# Fitting a minibinder to a cyanobacterial helix

How does a small protein grip a surface where greasy, polar and charged groups sit side by side? The site on this target, a protein from Cyanobacteriota classed under polyketide synthase modules and related proteins, is mostly one face of a helix, with a neighboring strand and loops. A binder has to cover leucines, alanines and a valine while accommodating serines, lysines and a glutamate.

The target sequence: MNASEQAKGLEITSKIASIVNLFKQYFPDGKADLKPWHNDPDTINLVDPDSIDIAFHFPGWSRKIQSRSILLQIRFHQDLVDNKQRLIGIETAGFNHTGEVWRLSTVDNWQLEGRCLPTEEITNKLKEFCRDIFQLF

The starting binder, 72 residues long: SESTEEVIKKLRLIMDVFVDIVEDNGGDDEDTKEKLKAVMELFENVAKESNDPAVIKVAQEMVDYLRKLLRR

The predicted pose of the binder on its target:
């Protein structure tokens, strides 16, 4: 679900702000978009209601990153016993005009898959970014 | 329980990040104004619900600043 829609209350909103700052430390040119989804009737069923979704847009296409935008998805499970959300995984996906080009998933053994992959340097930055997000939760 | 200093850090972080996002988007559309209103309402609720005078003061200062941005 869009981070803008999940940003209710001081705790979640401050964590979203921390995530945006963390991304900018690794990728200073990335501009955050807290509403990557339009929530149209045709696509709303594809949006995970239990995630925080943030897009980051670059000023231009990068050969090293192999994308113009990176979608961050932080997936949660709500524990019914204590009514507490538990972070279960983080995904980053690269996008261009043709759609999703690559995806790094922490729930899938930190697997990076796609048509054109980021460089090893960028992949390591993405993995470190995901590790830092785990420390926020 | 959370200290005064920790709460104020969160308020400042939210303010800095969301203002930057709004400025990055040009700040002139309805979606951008709704984001500012949502953050302003968050700070209004913090000021209303807090027992801490320092937190109330900081949250109110942030509300006042955001109102100025919304009038542009």
């Amino acid at each position: 679900m869009n981070a803008s829609e999940q940003a209710k209350g001081l705790e979640i909103t401050s964590k979203i702000a921390s995530i945006v700052n963390l991304f900018k430390q690794y990728f200073p040119d990335g501009k955050a978009d807290l509403k990557p989804w339009h929530n149209d009737p045709d696509t709303i069923n594809l949006v995970d209601p239990d995630s925080i979704d943030i897009a980051f847009h670059f000023p231009g296409w990068s050969r090293k990153i192999q994308s113009r935008s990176i979608l961050l998805q932080i997936r949660f499970h709500q524990d019914l016993v204590d009514n507490k959300q538990r972070l279960i995984g983080i995904e980053t996906a690269g996008f261009n005009h043709t759609g999703e080009v690559w995806r790094l998933s922490t729930v899938d053994n930190w697997q990076l898959e796609g048509r054109c992959l980021p460089t090893e340097e960028i992949t390591n930055k993405l993995k470190e970014f995901c590790r830092d997000i785990f420390q926020l939760f | 329980s959370e200290s005064t200093e920790e709460v104020i850090k969160k308020l400042r972080l939210i303010m800095d990040v969301f203002v930057d996002i709004v400025e990055d988007n040009g700040g002139d559309d309805e979606d951008t104004k709704e984001k500012l209103k949502a953050v302003m309402e968050l700070f209004e609720n913090v000021a209303k619900e807090s027992n801490d005078p320092a937190v109330i003061k900081v949250a109110q200062e942030m509300v006042d600043y955001l109102r100025k941005l919304l009038r542009r």

All structures and binding effects here are computed, not measured. Each variant is made from, and compared with, the best design so far, called the parent sequence.

## 1. L to S at position 13

Binder L13, in the first helix, rests against target A17 and S18. What would you expect from serine? Expect weaker binding, by the prediction. Serine only grazes target S14, A17, S18 and N21, and is probably too short to replace leucine's nonpolar cover.

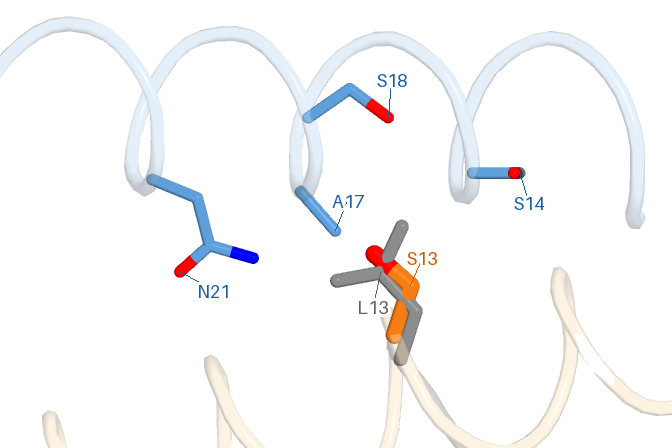
L to S at position 13 beside target S14, A17, S18 and N21, with the old side chain gray, the new one orange and target residues blue. Here and below, any dashes link polar atoms that lie close in one sampled model; the discussion ignores those that don't recur across predictions.

## 2. L to Y at position 42

In the second helix, binder L42 covers target G9, L10 and T13. Does tyrosine hold the target more firmly? No, just as firmly in the model, so leucine stays. The ring keeps only target T13, but binder V7 and L11 settle against target L10, and binder F18 reaches target I16, which may compensate.

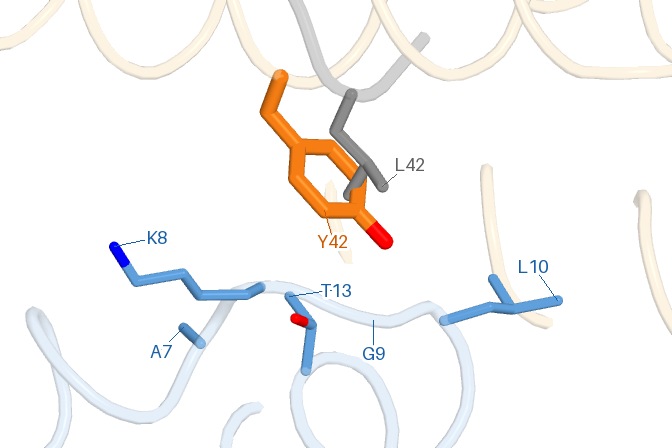
L to Y at position 42, with target A7, K8, G9, L10 and T13.

## 3. L to I at position 42

What is the likely effect of isoleucine, in place of the leucine lying over target G9, L10 and T13? No real change is predicted, and the parent sequence stands. Isoleucine meets the same residues, suggesting that either branching pattern suits this patch.

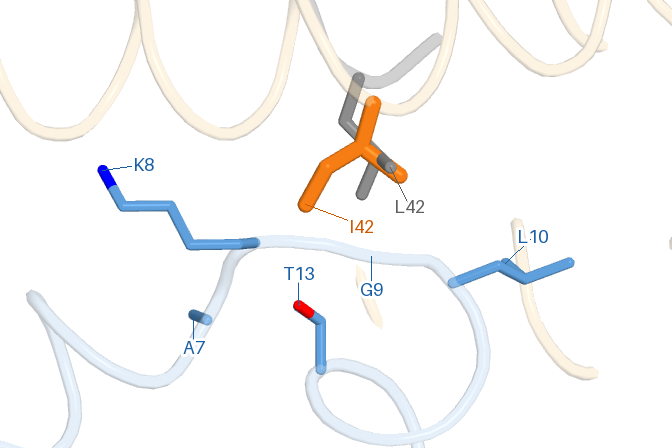
L to I at position 42, with target A7, K8, G9, L10 and T13.

## 4. F to G at position 18

Binder F18, in the first helix, touches target T13 and L34. Does a glycine variant bind less or more avidly? Less avidly, the model says. Glycine makes no lasting contact, and the binder docks differently. Losing the side chain may both leave a gap and loosen the helix.

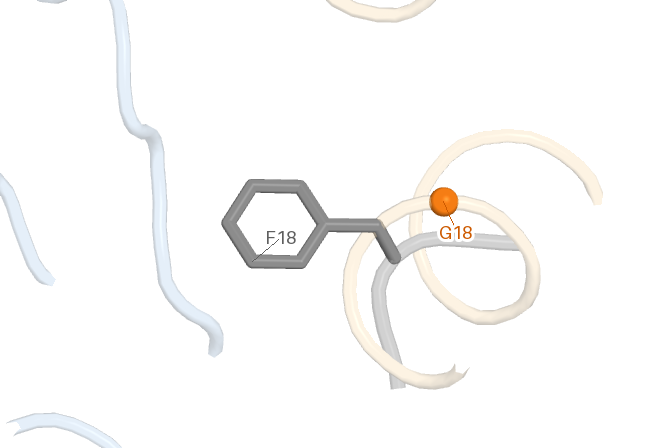
F to G at position 18, with the old binder laid onto the new pose and no target residue near enough to draw.

## 5. D to I at position 24

Binder D24, in the first helix, forms a salt bridge with target K24 and leans on target K31. Does isoleucine enhance binding? No, it reduces predicted binding. It still reaches target K31, but the salt bridge is gone. An acid seems the better partner for these lysines.

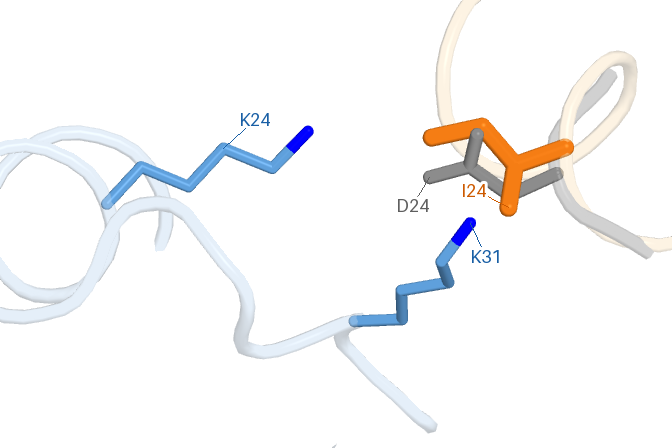
D to I at position 24, with target K24 and K31.

## 6. I to L at position 14

Binder I14 sits in the first helix against target T13 and S14. What should we expect from its isomer, leucine? Expect far weaker computed binding. Leucine touches the same residues, while binder K10 loses its contact with target L10. So small a change hardly explains the drop, though the exact shape may matter here.

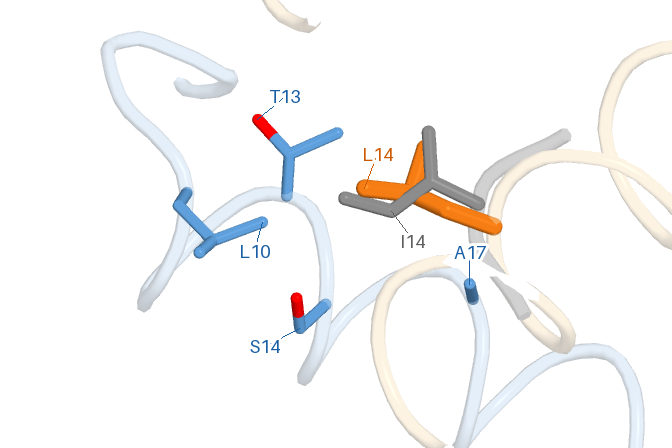
I to L at position 14, with target L10, T13, S14 and A17.

## 7. L to P at position 13

Is the target held more firmly when proline replaces the leucine facing target A17 and S18? No, far less firmly, according to the prediction. Proline makes no stable contact, and the binder shifts. Binder K10 loses target E11 and S14, and new contacts, including a hydrogen bond from binder E41 to target S4, do not make up for it. Lacking a backbone NH, proline probably distorts the helix.

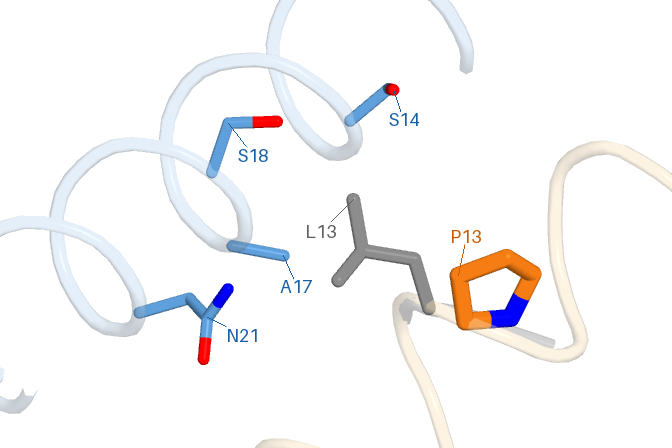
L to P at position 13, with target S14, A17, S18 and N21.

## 8. L to M at position 11

Binder L11, in the first helix, only brushes target L10. What is methionine likely to do? The prediction is a gain in binding, and this variant becomes the parent sequence. Methionine makes equally light contact with target L10, so the contacts do not explain the gain. Its flexible chain might fit the edge of the interface more comfortably.

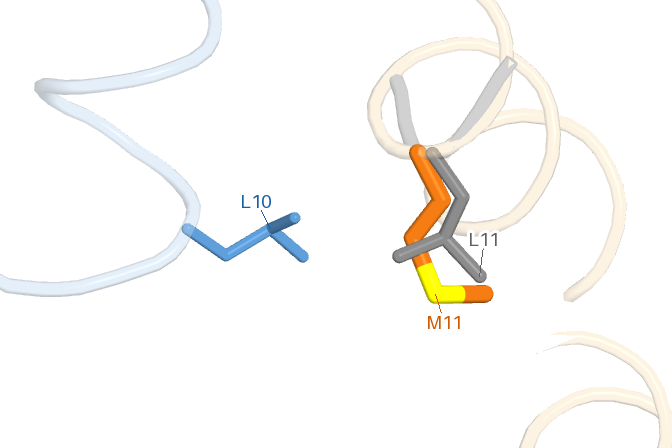
L to M at position 11, with target L10.

## 9. F to Q at position 18

With M11 now in the binder, does swapping the ring against target T13 and L34 for glutamine give less or more avid binding? Far less avid, as modelled. The binder cannot be placed with confidence, so there are no new contacts to read. A polar amide may be costly to bury beside target L34.

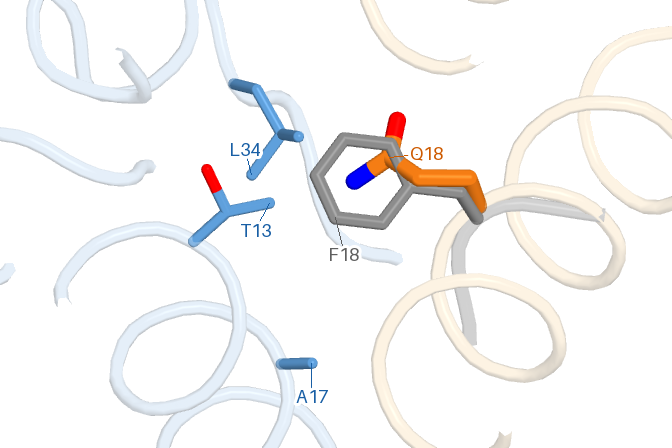
F to Q at position 18, with the variant laid onto the earlier design's pose beside target T13, A17 and L34.

## 10. F to T at position 18

Does threonine enhance binding when it replaces the phenylalanine touching target T13 and L34? No, predicted binding is about the same, and F18 is kept. Threonine has no persistent target contact, so the ring appears dispensable. The contacts do not reveal why threonine is tolerated when glycine and glutamine are not.

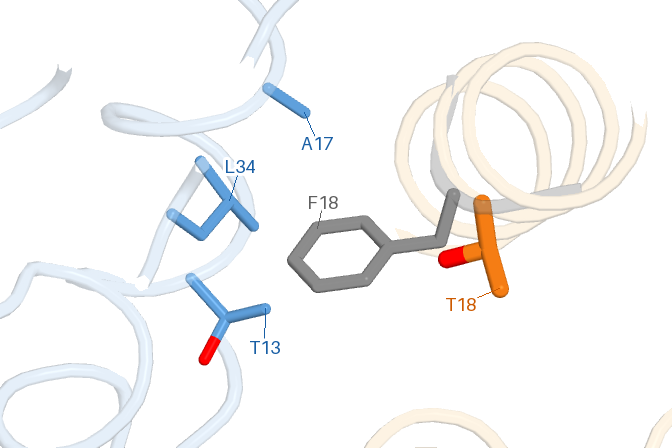
F to T at position 18, with target T13, A17 and L34.

## 11. I to L at position 14

Binder I14 still meets target T13 and S14. What would you expect from leucine now that the binder carries M11? Again, expect far weaker predicted binding. Leucine keeps only target T13, and binder K10 again lets go of target L10. Binder M11 and V46 gain contact with target L10, and binder L13 with target N21, to no avail. The repeat suggests that isoleucine's branch near the backbone matters to the fit.

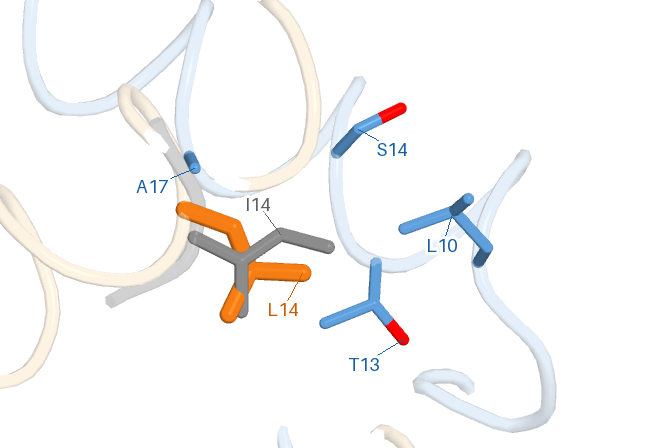
I to L at position 14, with target L10, T13, S14 and A17.

## 12. K to E at position 10

Binder K10, in the first helix, lies along target L10 and S14 and forms a salt bridge with target E11. Does glutamate give a firmer hold? No, the computed hold is weaker. Glutamate keeps target L10 and S14 but loses the salt bridge, the probable cause. Binder E2 no longer sits near the like-charged target E11, but any relief is insufficient.

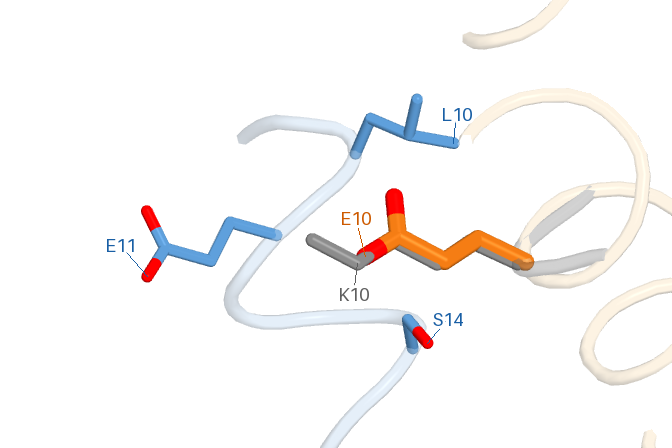
K to E at position 10, with target L10, E11 and S14.

## 13. L to W at position 42

What is the likely effect of tryptophan where leucine covers target G9, L10 and T13? The model points to a loss in binding. Tryptophan touches target L10 and T13 but not G9. Since tyrosine also gives up that glycine without a net cost, the greater bulk of the double ring is a more plausible culprit.

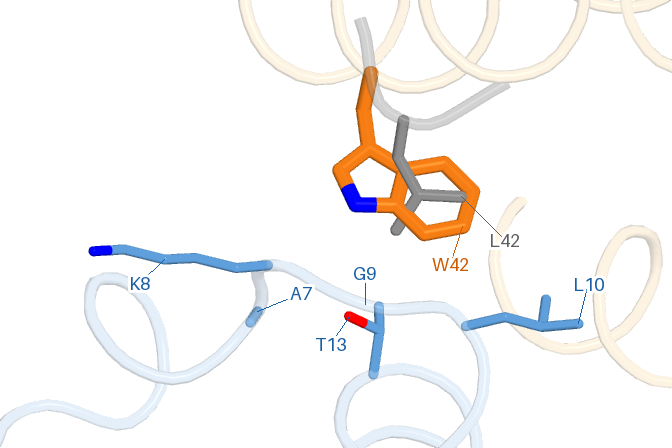
L to W at position 42, with target A7, K8, G9, L10 and T13.

## 14. L to W at position 13

Does the binder hold on less or more avidly with tryptophan replacing the leucine over target A17 and S18? Far less avidly, by the prediction. Yet tryptophan keeps both neighbors, adds target N21 and hydrogen bonds to target S18. Binder M11 and I14 also gain contact with target L10, and binder D24 gains a backbone hydrogen bond to target K31. These additions do not explain the loss, although the large ring may strain the fit.

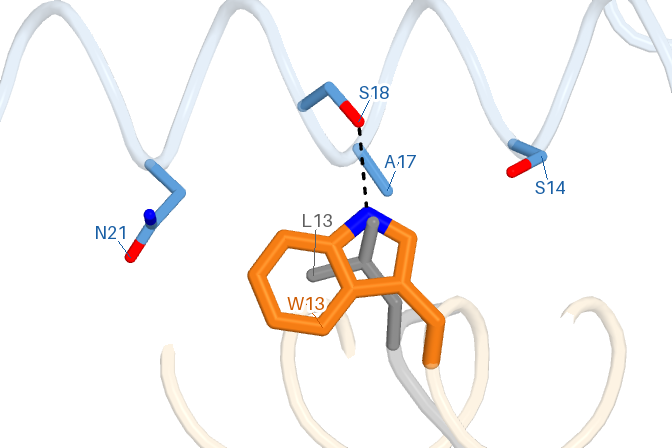
L to W at position 13, with target S14, A17, S18 and N21.

## 15. L to I at position 69

Binder L69, in the third helix, has no regular contact with the target. Does isoleucine enhance binding? No, modelled binding is essentially unaltered, and leucine remains. Isoleucine also stays clear of the target, so this conservative mutation presumably has little to act on.

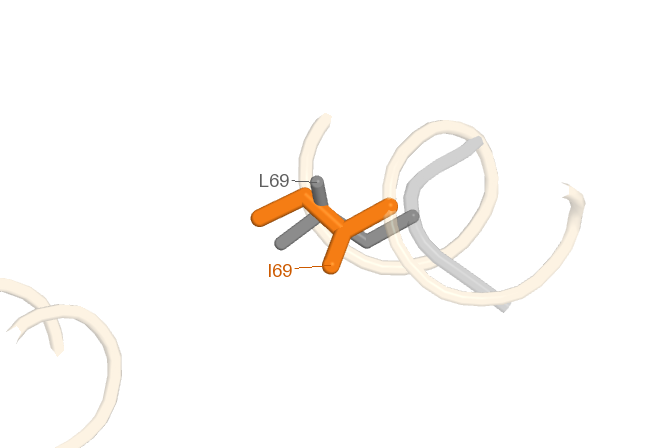
L to I at position 69, with no target residue near enough to draw.

## 16. L to P at position 13

What would you expect if proline replaced the leucine against target A17 and S18, this time alongside binder M11? Expect much weaker binding in the model. Proline again fails to engage, and the binder moves. Despite some new contacts, binder K10 loses target S14, binder I21 loses target L34, and binder L42 loses target G9. Such scattered damage is consistent with a distorted helix.

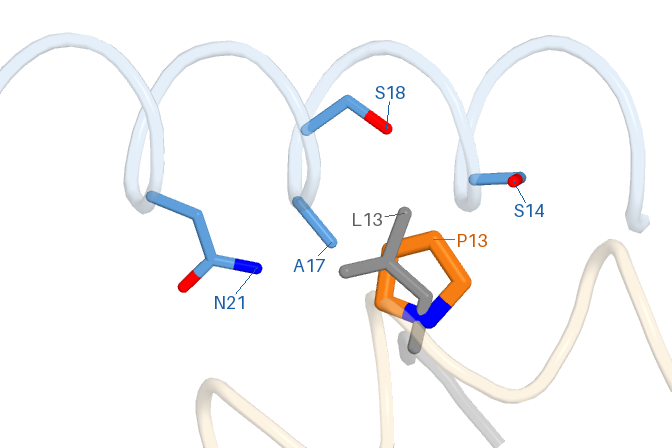
L to P at position 13, with target S14, A17, S18 and N21.

## 17. K to E at position 35

Binder K35, in the second helix, makes no sustained target contact. Is the target bound more firmly with glutamate there? Yes, more firmly in the prediction, and this variant becomes the parent sequence. Glutamate nestles against target S4 and L34, while binder D24 gains a backbone hydrogen bond to target K31. The charge reversal may also ease the approach to the target's own K35, although no salt bridge to it appears.

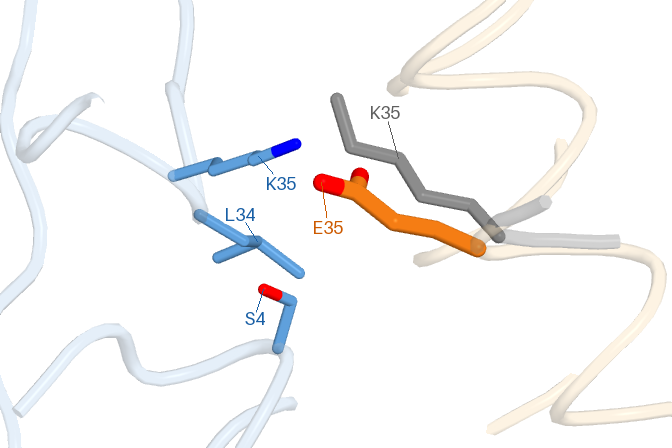
K to E at binder position 35, with target S4, L34 and K35.

## 18. I to M at position 21

Binder I21, in the first helix, contacts target A32 and L34. What is methionine's likely effect? Predicted binding hardly changes, so isoleucine is retained. Methionine reaches the same residues, suggesting that this nonpolar patch accepts more than one shape.

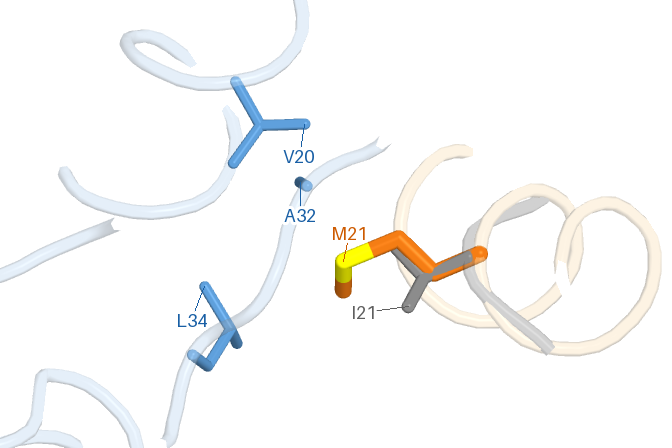
I to M at position 21, with target V20, A32 and L34.

## 19. F to N at position 18

Does the binder bind less or more avidly with asparagine replacing the ring against target T13 and L34? Far less avidly, the calculation says. As with glutamine, no reliable placement emerges. Because threonine is tolerated, the trouble seems more specific to the amides than to polarity or loss of the ring.

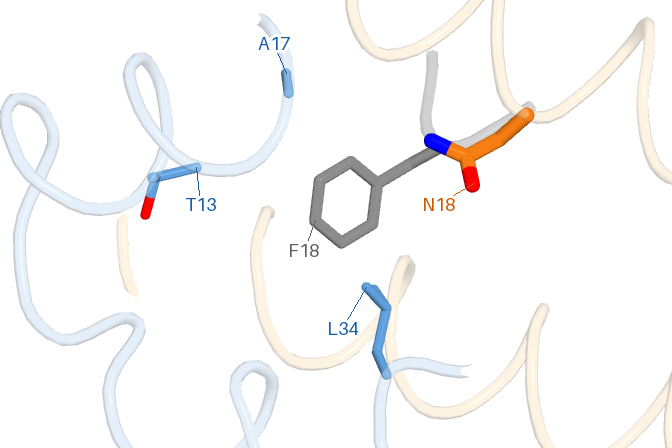
F to N at position 18, with target T13, A17 and L34.

## What this target wants

The best design carries two mutations, L to M at position 11 and K to E at position 35. It is predicted to bind better than the start, with a confidently modelled interface.

The final sequence: SESTEEVIKKMRLIMDVFVDIVEDNGGDDEDTKEELKAVMELFENVAKESNDPAVIKVAQEMVDYLRKLLRR

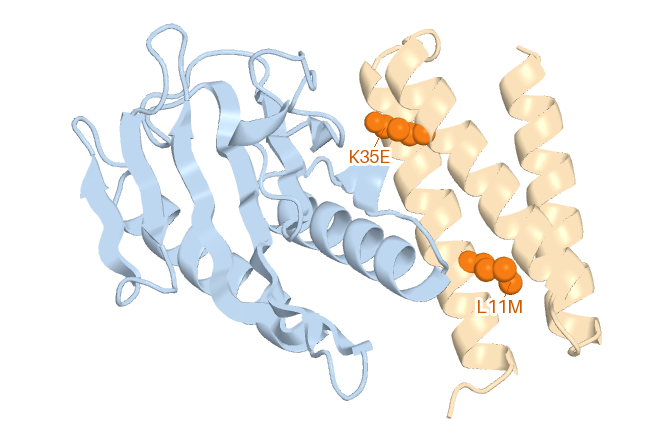
The final complex, with the target pale blue, the binder pale orange and the side chains that differ from the start as orange spheres.

The predictions favor a nonpolar stripe along the binder's first helix: L13 over target A17 and S18, I14 against target T13 and S14, and isoleucine or methionine at 21 against target A32 and L34. Binder V17 joins the stripe at target A17 and V20, but is never varied. Position 18 accepts phenylalanine or threonine. In the second helix, position 42 takes leucine, isoleucine or tyrosine near target T13.

Around that stripe, they favor complementary charges, with binder K10 facing target E11 and binder D24 facing target K24. They also prefer methionine at binder position 11, and glutamate at binder position 35 beside target S4 and L34.

They disfavor serine, proline or tryptophan at binder position 13, leucine at 14, glycine or an amide at 18, tryptophan at 42, and breaking the salt bridge at 10 or 24. On this surface, the predictions appear to reward side chains of the right size, shape and charge more than added contacts.